Client: The target sequence is: MAVTTFRYRREPSQAFGTTLRPIASVLLATSTARLEVAMYIDSGADMTLIPFHLGRSLGFRQRPTDRVLELSGISGAGVPYLLRTVRLRIGTRWLKIRLAWVLIEEVPLLLGRADLFPKCQILFDEHDERVLFTFRSGEMG

The starting minibinder is: EEFYTLRFPSDNGELEFKVLEEYRNRDGELEYVAEIYFYSRRSGRRTYLSIQLVRKDDDGDYVFVD

Backbone model:
Amino acid sequence: MAVTTFRYRREPSQAFGTTLRPIASVLLATSTARLEVAMYIDSGADMTLIPFHLGRSLGFRQRPTDRVLELSGISGAGVPYLLRTVRLRIGTRWLKIRLAWVLIEEVPLLLGRADLFPKCQILFDEHDERVLFTFRSGEMG
Amino acid sequence: EEFYTLRFPSDNGELEFKVLEEYRNRDGELEYVAEIYFYSRRSGRRTYLSIQLVRKDDDGDYVFVD
């Protein structure tokens, strides 16, 4: 079994002064690009989200064959996105995931459930300010 | 205040744009610098997305410049 550990990050919070967030530093890759990004790990998110510019940097382009989908929020206003597939690396493990390429910039970088959470165990250890990903043993080469 | 519709399938909305500027490309065809919006039929609201380039295709429909 392979274990990868990330430290929680302290971030400003209007309500609490600072807050601890479980953030993983990961690679997102396509055939044309590879980007290291810090993503909030959110077990309440159905899918991974990236903002518009990040998808452009990964080589995504809007095409007439795309279908625009909506994310629902607390405000009730839909946020439009396009579905895309990328390669995701956490530690030494590569995964193929589907994500929401959100068509606005003002969205968090979220690492969500789809295609990721079934493949690993995630331990949120807030006392020690660490998050651990455990993947089943396998030779990657 | 005039909004144009991009040819873009969507279940419950449309991609729309407003023209900021127009110019001719090296082939003499018009391209538009445009503010892109999403109109949700569910909520009835327009949401600003981004600034992108738009052109007419051979069928006269508005599409993104690649």

Where do they meet?

Consultant: The target is a peptidase A2 domain-containing protein from unclassified Candidatus Omnitrophota. Its site is mostly loops: Q62 to E70, the stretch from I74 to P80, and L103 to E105, plus F52 in a helix. All structures and outcomes here are computed, not measured, with each effect drawn from a comparison of predicted interfaces.

Client: Each design modifies the best so far, the incumbent. What happens with L15A, F38E and Y48F in the binder?

Consultant: The modelled interface deteriorates, and no reliable pose emerges. In the incumbent, strand residues L15 and F38 cover target V68, with F38 also reaching E70 and P80, while Y48 grazes I104. Less hydrophobic cover and an acid near E70 could both hurt, but the effects are not separable.

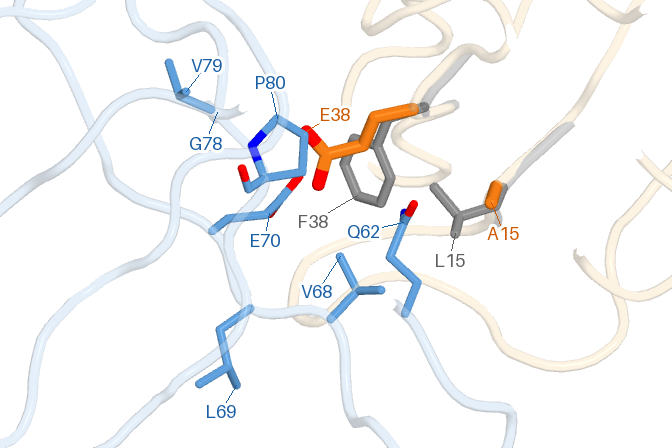
F38E and L15A laid onto the incumbent's pose near target V68, E70 and P80, with old side chains gray, new ones orange and target residues blue. Throughout, dashed lines are the polar contacts of just the one model drawn; the text counts only contacts that most of the models share.

Client: What about D11E, N12K and Y48L?

Consultant: They are predicted to weaken binding. Binder loop residue D11 starts with a salt bridge to target R67, while N12 and Y48 only brush the target. Glutamate keeps the charge, but the variant's placement is too uncertain to show whether the bridge survives.

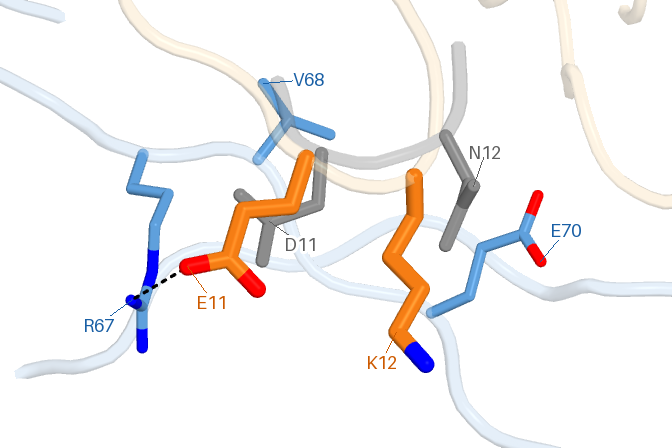
D11E and N12K beside target R67, V68 and E70.

Client: And F64Y alone?

Consultant: The modelled interface deteriorates. Binder F64, on the fifth strand, rests against target Q62. Tyrosine adds only a hydroxyl, yet the model can no longer place the binder with confidence, and that contact does not explain why.

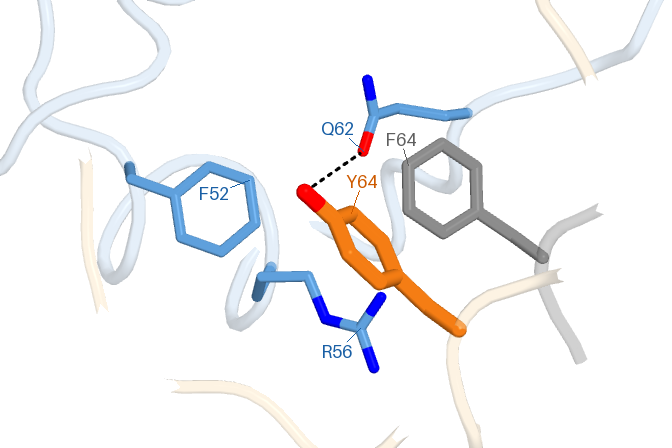
F64Y with target F52, R56 and Q62.

Client: How does Q52T fare?

Consultant: It is predicted to weaken binding, leaving the pose unsettled. Binder Q52, on the fourth strand, lies against target F52 and hydrogen-bonds to target Q62. Threonine is polar too, but may be too short to do both.

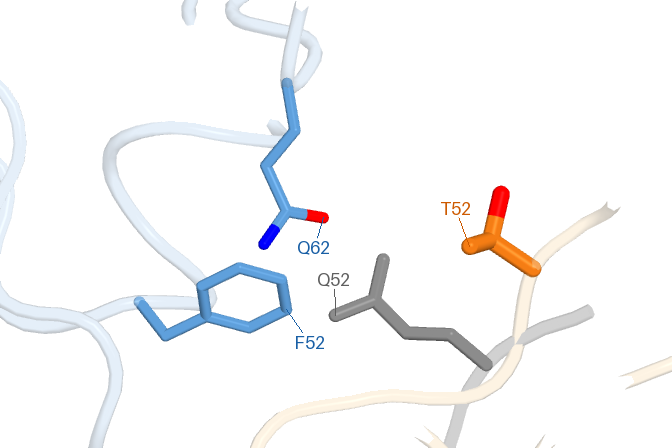
Q52T near target F52 and Q62.

Client: And Q52S?

Consultant: Again the modelled interface deteriorates, without a dependable pose. Serine offers even less surface to target F52, and its hydroxyl probably cannot reach Q62 as glutamine's amide does.

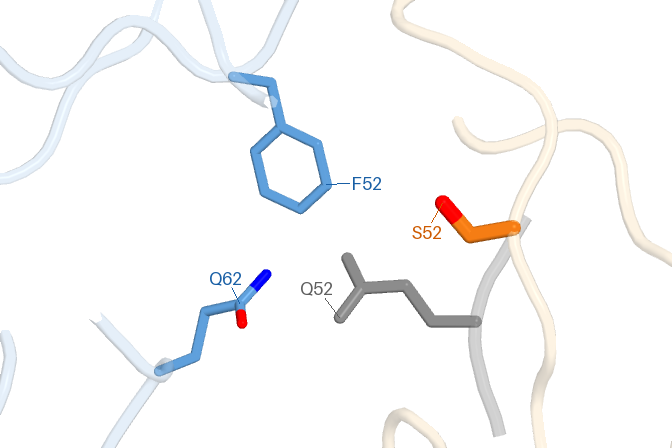
Q52S beside target F52 and Q62.

Client: What does F64M do?

Consultant: It is predicted to weaken binding. Methionine puts a flexible hydrophobic chain where the ring meets target Q62, and the docking becomes uncertain. Hydrophobicity alone seems insufficient here.

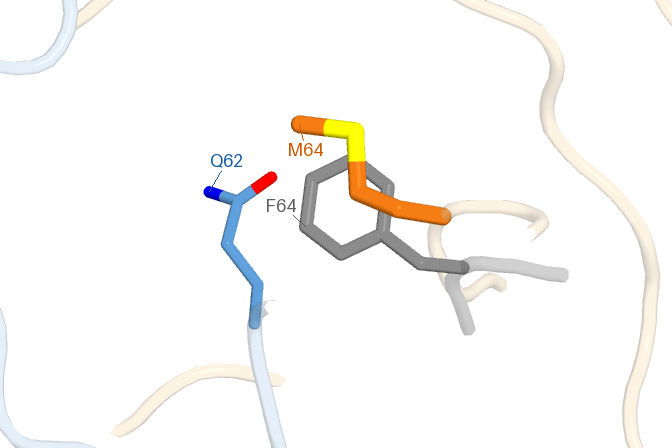
F64M next to target Q62.

Client: Suppose we combine F8I, D11N and L15I?

Consultant: The modelled interface deteriorates and yields no trustworthy pose. Binder loop residue F8 originally lies across target Q62, R63, P64, D66 and V68. Isoleucine shrinks that side chain, D11N removes the charge paired with R67, and L15I reshapes the cover over V68. Any could contribute.

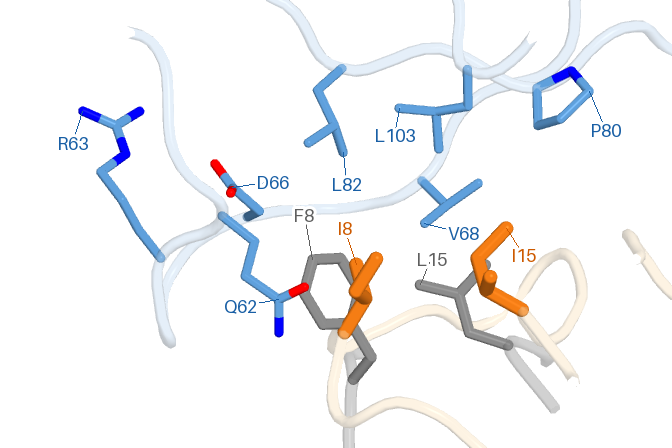
F8I and L15I with target Q62, R63, D66, V68 and P80.

Client: What of F8W, L15I and F64S?

Consultant: This design is predicted to weaken binding, and its position is unresolved. It puts a larger ring by the target's Q62 to V68 loop, alters the branching against V68 and removes a ring from Q62, so no single substitution can be blamed.

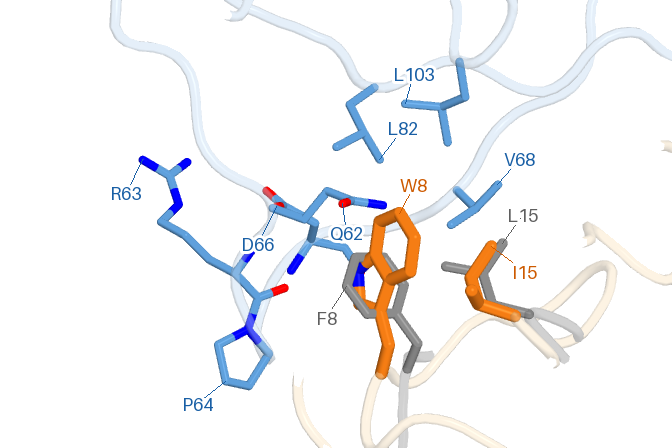
F8W and L15I near target Q62, R63, P64, D66 and V68.

Client: Back at binder position 52, what about Q52L?

Consultant: The modelled interface deteriorates, with no convincing pose. Leucine could sit against target F52, but its side chain cannot hydrogen-bond to Q62. Together with threonine and serine, this suggests that both reach and polarity matter.

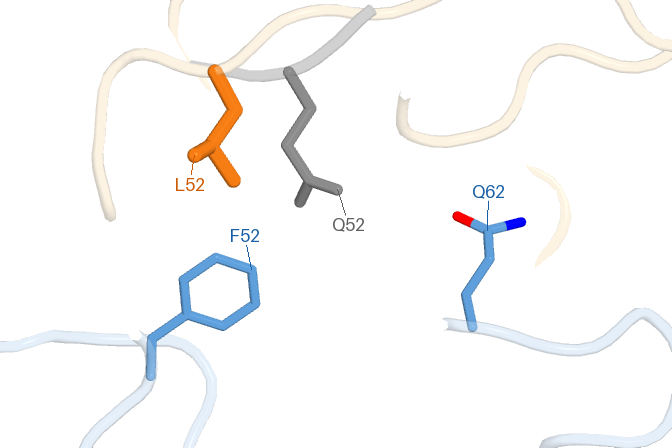
Q52L with target F52 and Q62.

Client: And F64S by itself?

Consultant: It is predicted to weaken binding. Serine removes most of the surface that meets target Q62, and the pose is uncertain. This substitution could therefore suffice to explain the earlier result with F8W and L15I.

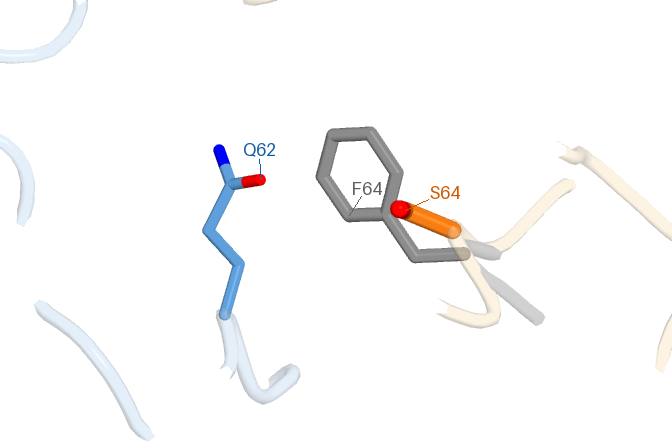
F64S laid onto the incumbent's pose beside target Q62.

Client: What about D11E by itself?

Consultant: The modelled interface is essentially unchanged, so the incumbent stays. Both acids form the salt bridge with target R67, which apparently tolerates the extra length. The earlier setback with D11E thus probably involves N12K or Y48L.

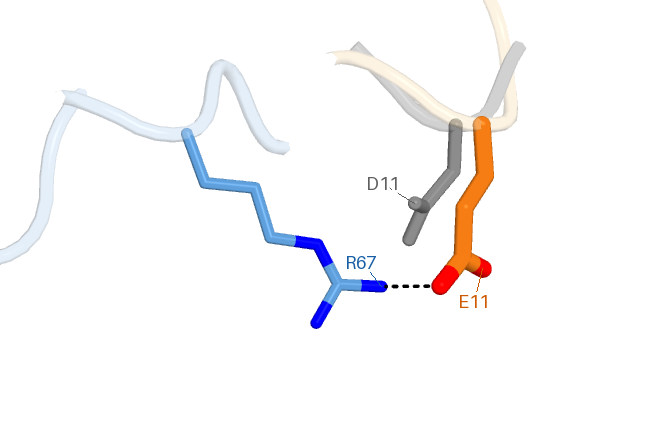
D11E facing target R67.

Client: How do E1M, P9K and F64P fare?

Consultant: They are predicted to weaken binding, and the binder finds no assured placement. In the incumbent, E1 has no steady contact, while P9 forms a backbone hydrogen bond with target V68. Losing that proline may loosen the loop, and adding one at binder position 64 may distort the strand by target Q62.

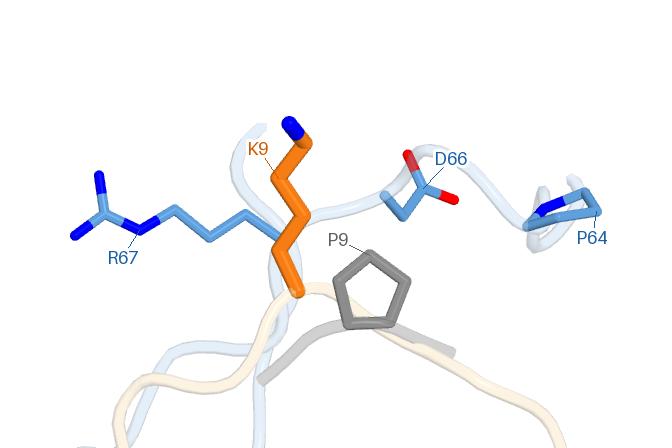
P9K near target P64, D66 and R67.

Client: And F38Y?

Consultant: The modelled interface improves, making this the incumbent. Tyrosine keeps the ring's contacts with target V68, E70 and P80 and adds a hydrogen bond to E70. The likely benefit is a donor for that carboxylate with no loss of packing.

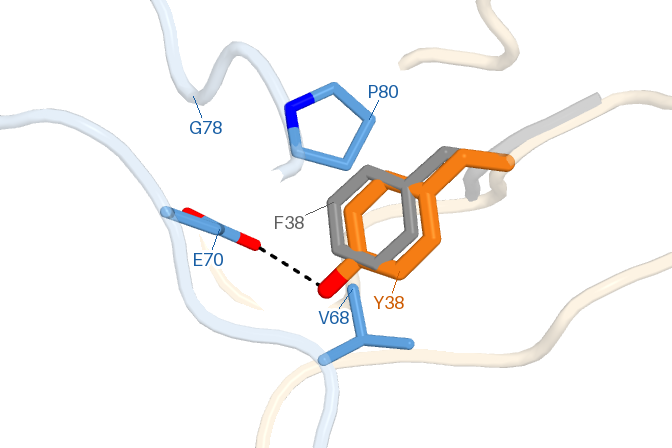
F38Y among target V68, E70, G78 and P80.

Client: On that background, what do S10A, D11H and R42P do?

Consultant: They are predicted to weaken binding, with no clear pose. In the incumbent's loops, S10 touches target V68, D11 pairs with R67 and R42 pairs with E70. Giving up both salt bridges is a plausible cause, though neither loss is isolated.

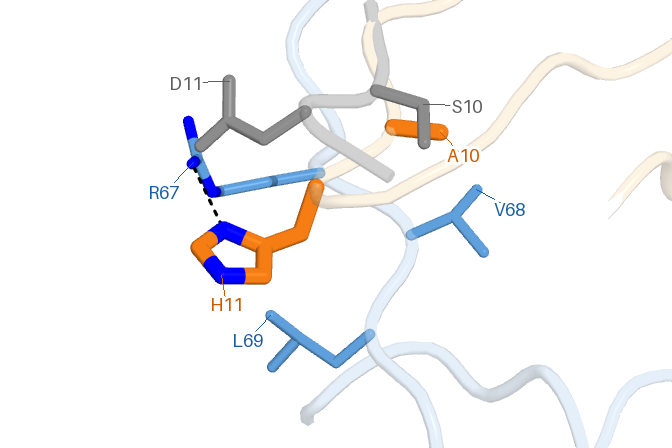
D11H and S10A beside target R67, V68 and L69.

Client: What about S50P?

Consultant: Predicted binding stays about level, and the substitution is not kept. Serine and proline both contact target F52 from this binder loop, which seems to accommodate proline's restricted backbone.

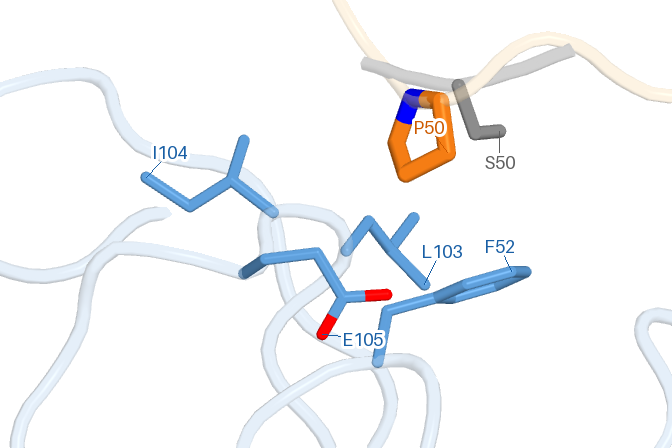
S50P with target F52, L103, I104 and E105.

Client: And F8Q?

Consultant: It is predicted to strengthen binding and joins F38Y in the incumbent. Phenylalanine lies against target Q62, R63, D66, V68 and L82. Glutamine instead hydrogen-bonds to the backbone of target R63, P64 and D66 while touching P64 and V68. Its amide probably satisfies loop backbone groups that a ring only covers. Binder P9 also gains contact with target T65 and D66, although S10 loses its packing against V68, and S50 its packing against F52.

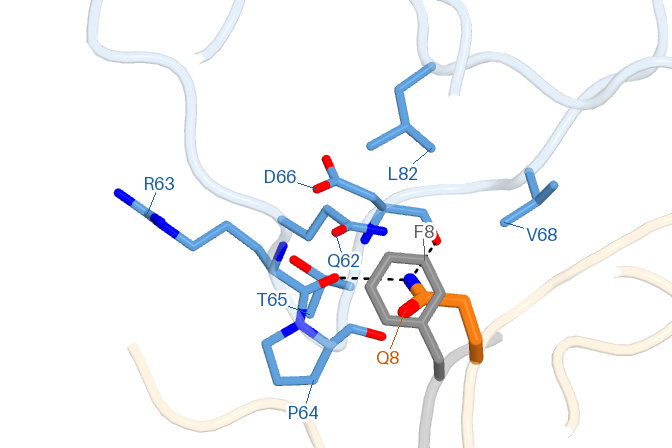
F8Q along target Q62, R63, P64, T65, D66 and V68.

Client: What does F64V do now?

Consultant: The modelled interface holds roughly steady, so F64 stays. Valine hardly reaches target Q62, but binder Q8 gains a hydrogen bond to it, binder V63 meets target P64, and binder D66 meets target R61. These may compensate. The ring is evidently dispensable here, though the background differs from that of the earlier replacements.

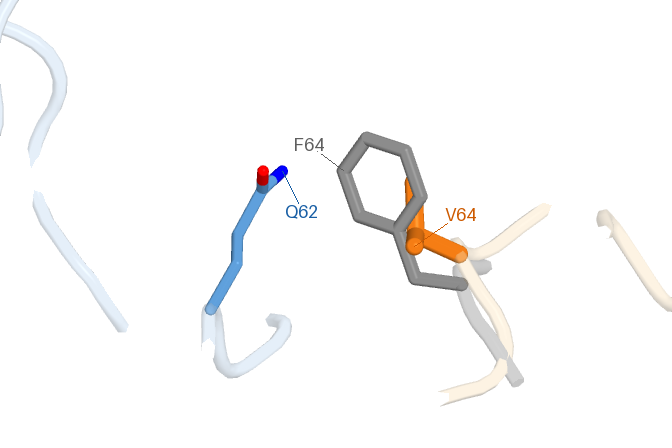
F64V beside target Q62.

Client: What about N12S, R45K and S50P together?

Consultant: They are predicted to strengthen binding, and all are carried forward. Binder N12 rests on target E70, whereas serine only skims V68, L69 and E70. On the third strand, K45 reaches target A77, where arginine has no steady contact. P50 turns a glancing contact with target F52 into packing. Binder T47 also gains a hydrogen bond to the backbone of target G78, while binder S10 and V63 settle against target V68 and P64. No single substitution earns the credit, and S50P alone is neutral on the earlier background.

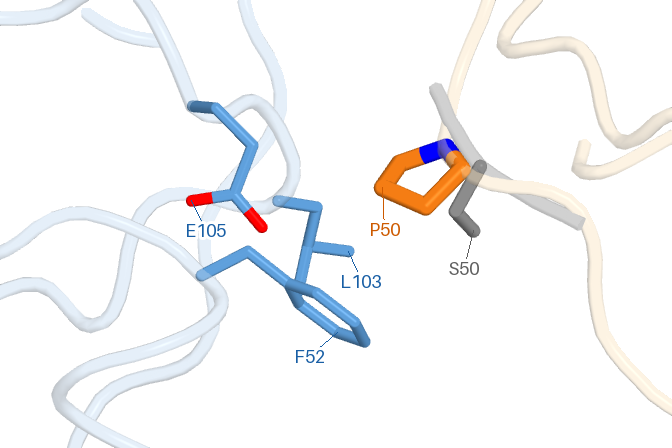
S50P near target F52, L103 and E105.

Client: Which design comes out best overall?

Consultant: That one, carrying F8Q, N12S, F38Y, R45K and S50P. Its modelled interface is confident and greatly improved over the start.

Its sequence is: EEFYTLRQPSDSGELEFKVLEEYRNRDGELEYVAEIYYYSRRSGKRTYLPIQLVRKDDDGDYVFVD

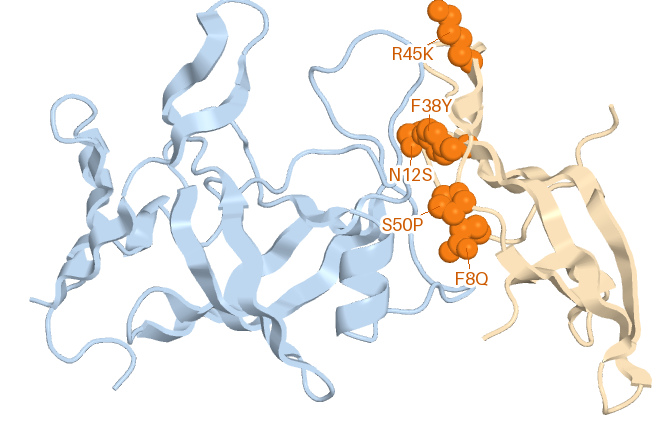
The final complex, with the target pale blue, the binder pale orange and side chains that differ from the start as orange spheres.

Client: So what does this target want from a binder?

Consultant: The predictions favor polar partners for its loops, arranged around hydrophobic packing. The clearest gains are glutamine at binder position 8, bonding to the backbone of target R63 and D66, and tyrosine at 38, covering target V68 and P80 while bonding to E70. Glutamine at binder position 52, spanning target F52 and Q62, beats every replacement tried. Either acid at 11 pairs with target R67.

The best model also uses binder P9, S10 and L15 at target V68, S40 and R42 at E70, L49 at P80 and L103, and P50 at F52, though their individual worth is not established.

The predictions argue against short or purely hydrophobic side chains at binder position 52. At 64, phenylalanine is the safer choice: tyrosine, methionine and serine fare worse, while valine is tolerated in a later background. Removing the charges at 11 and 42, or the hydrophobic cover at 15 and 38, also looks risky, although that evidence comes only from combined substitutions.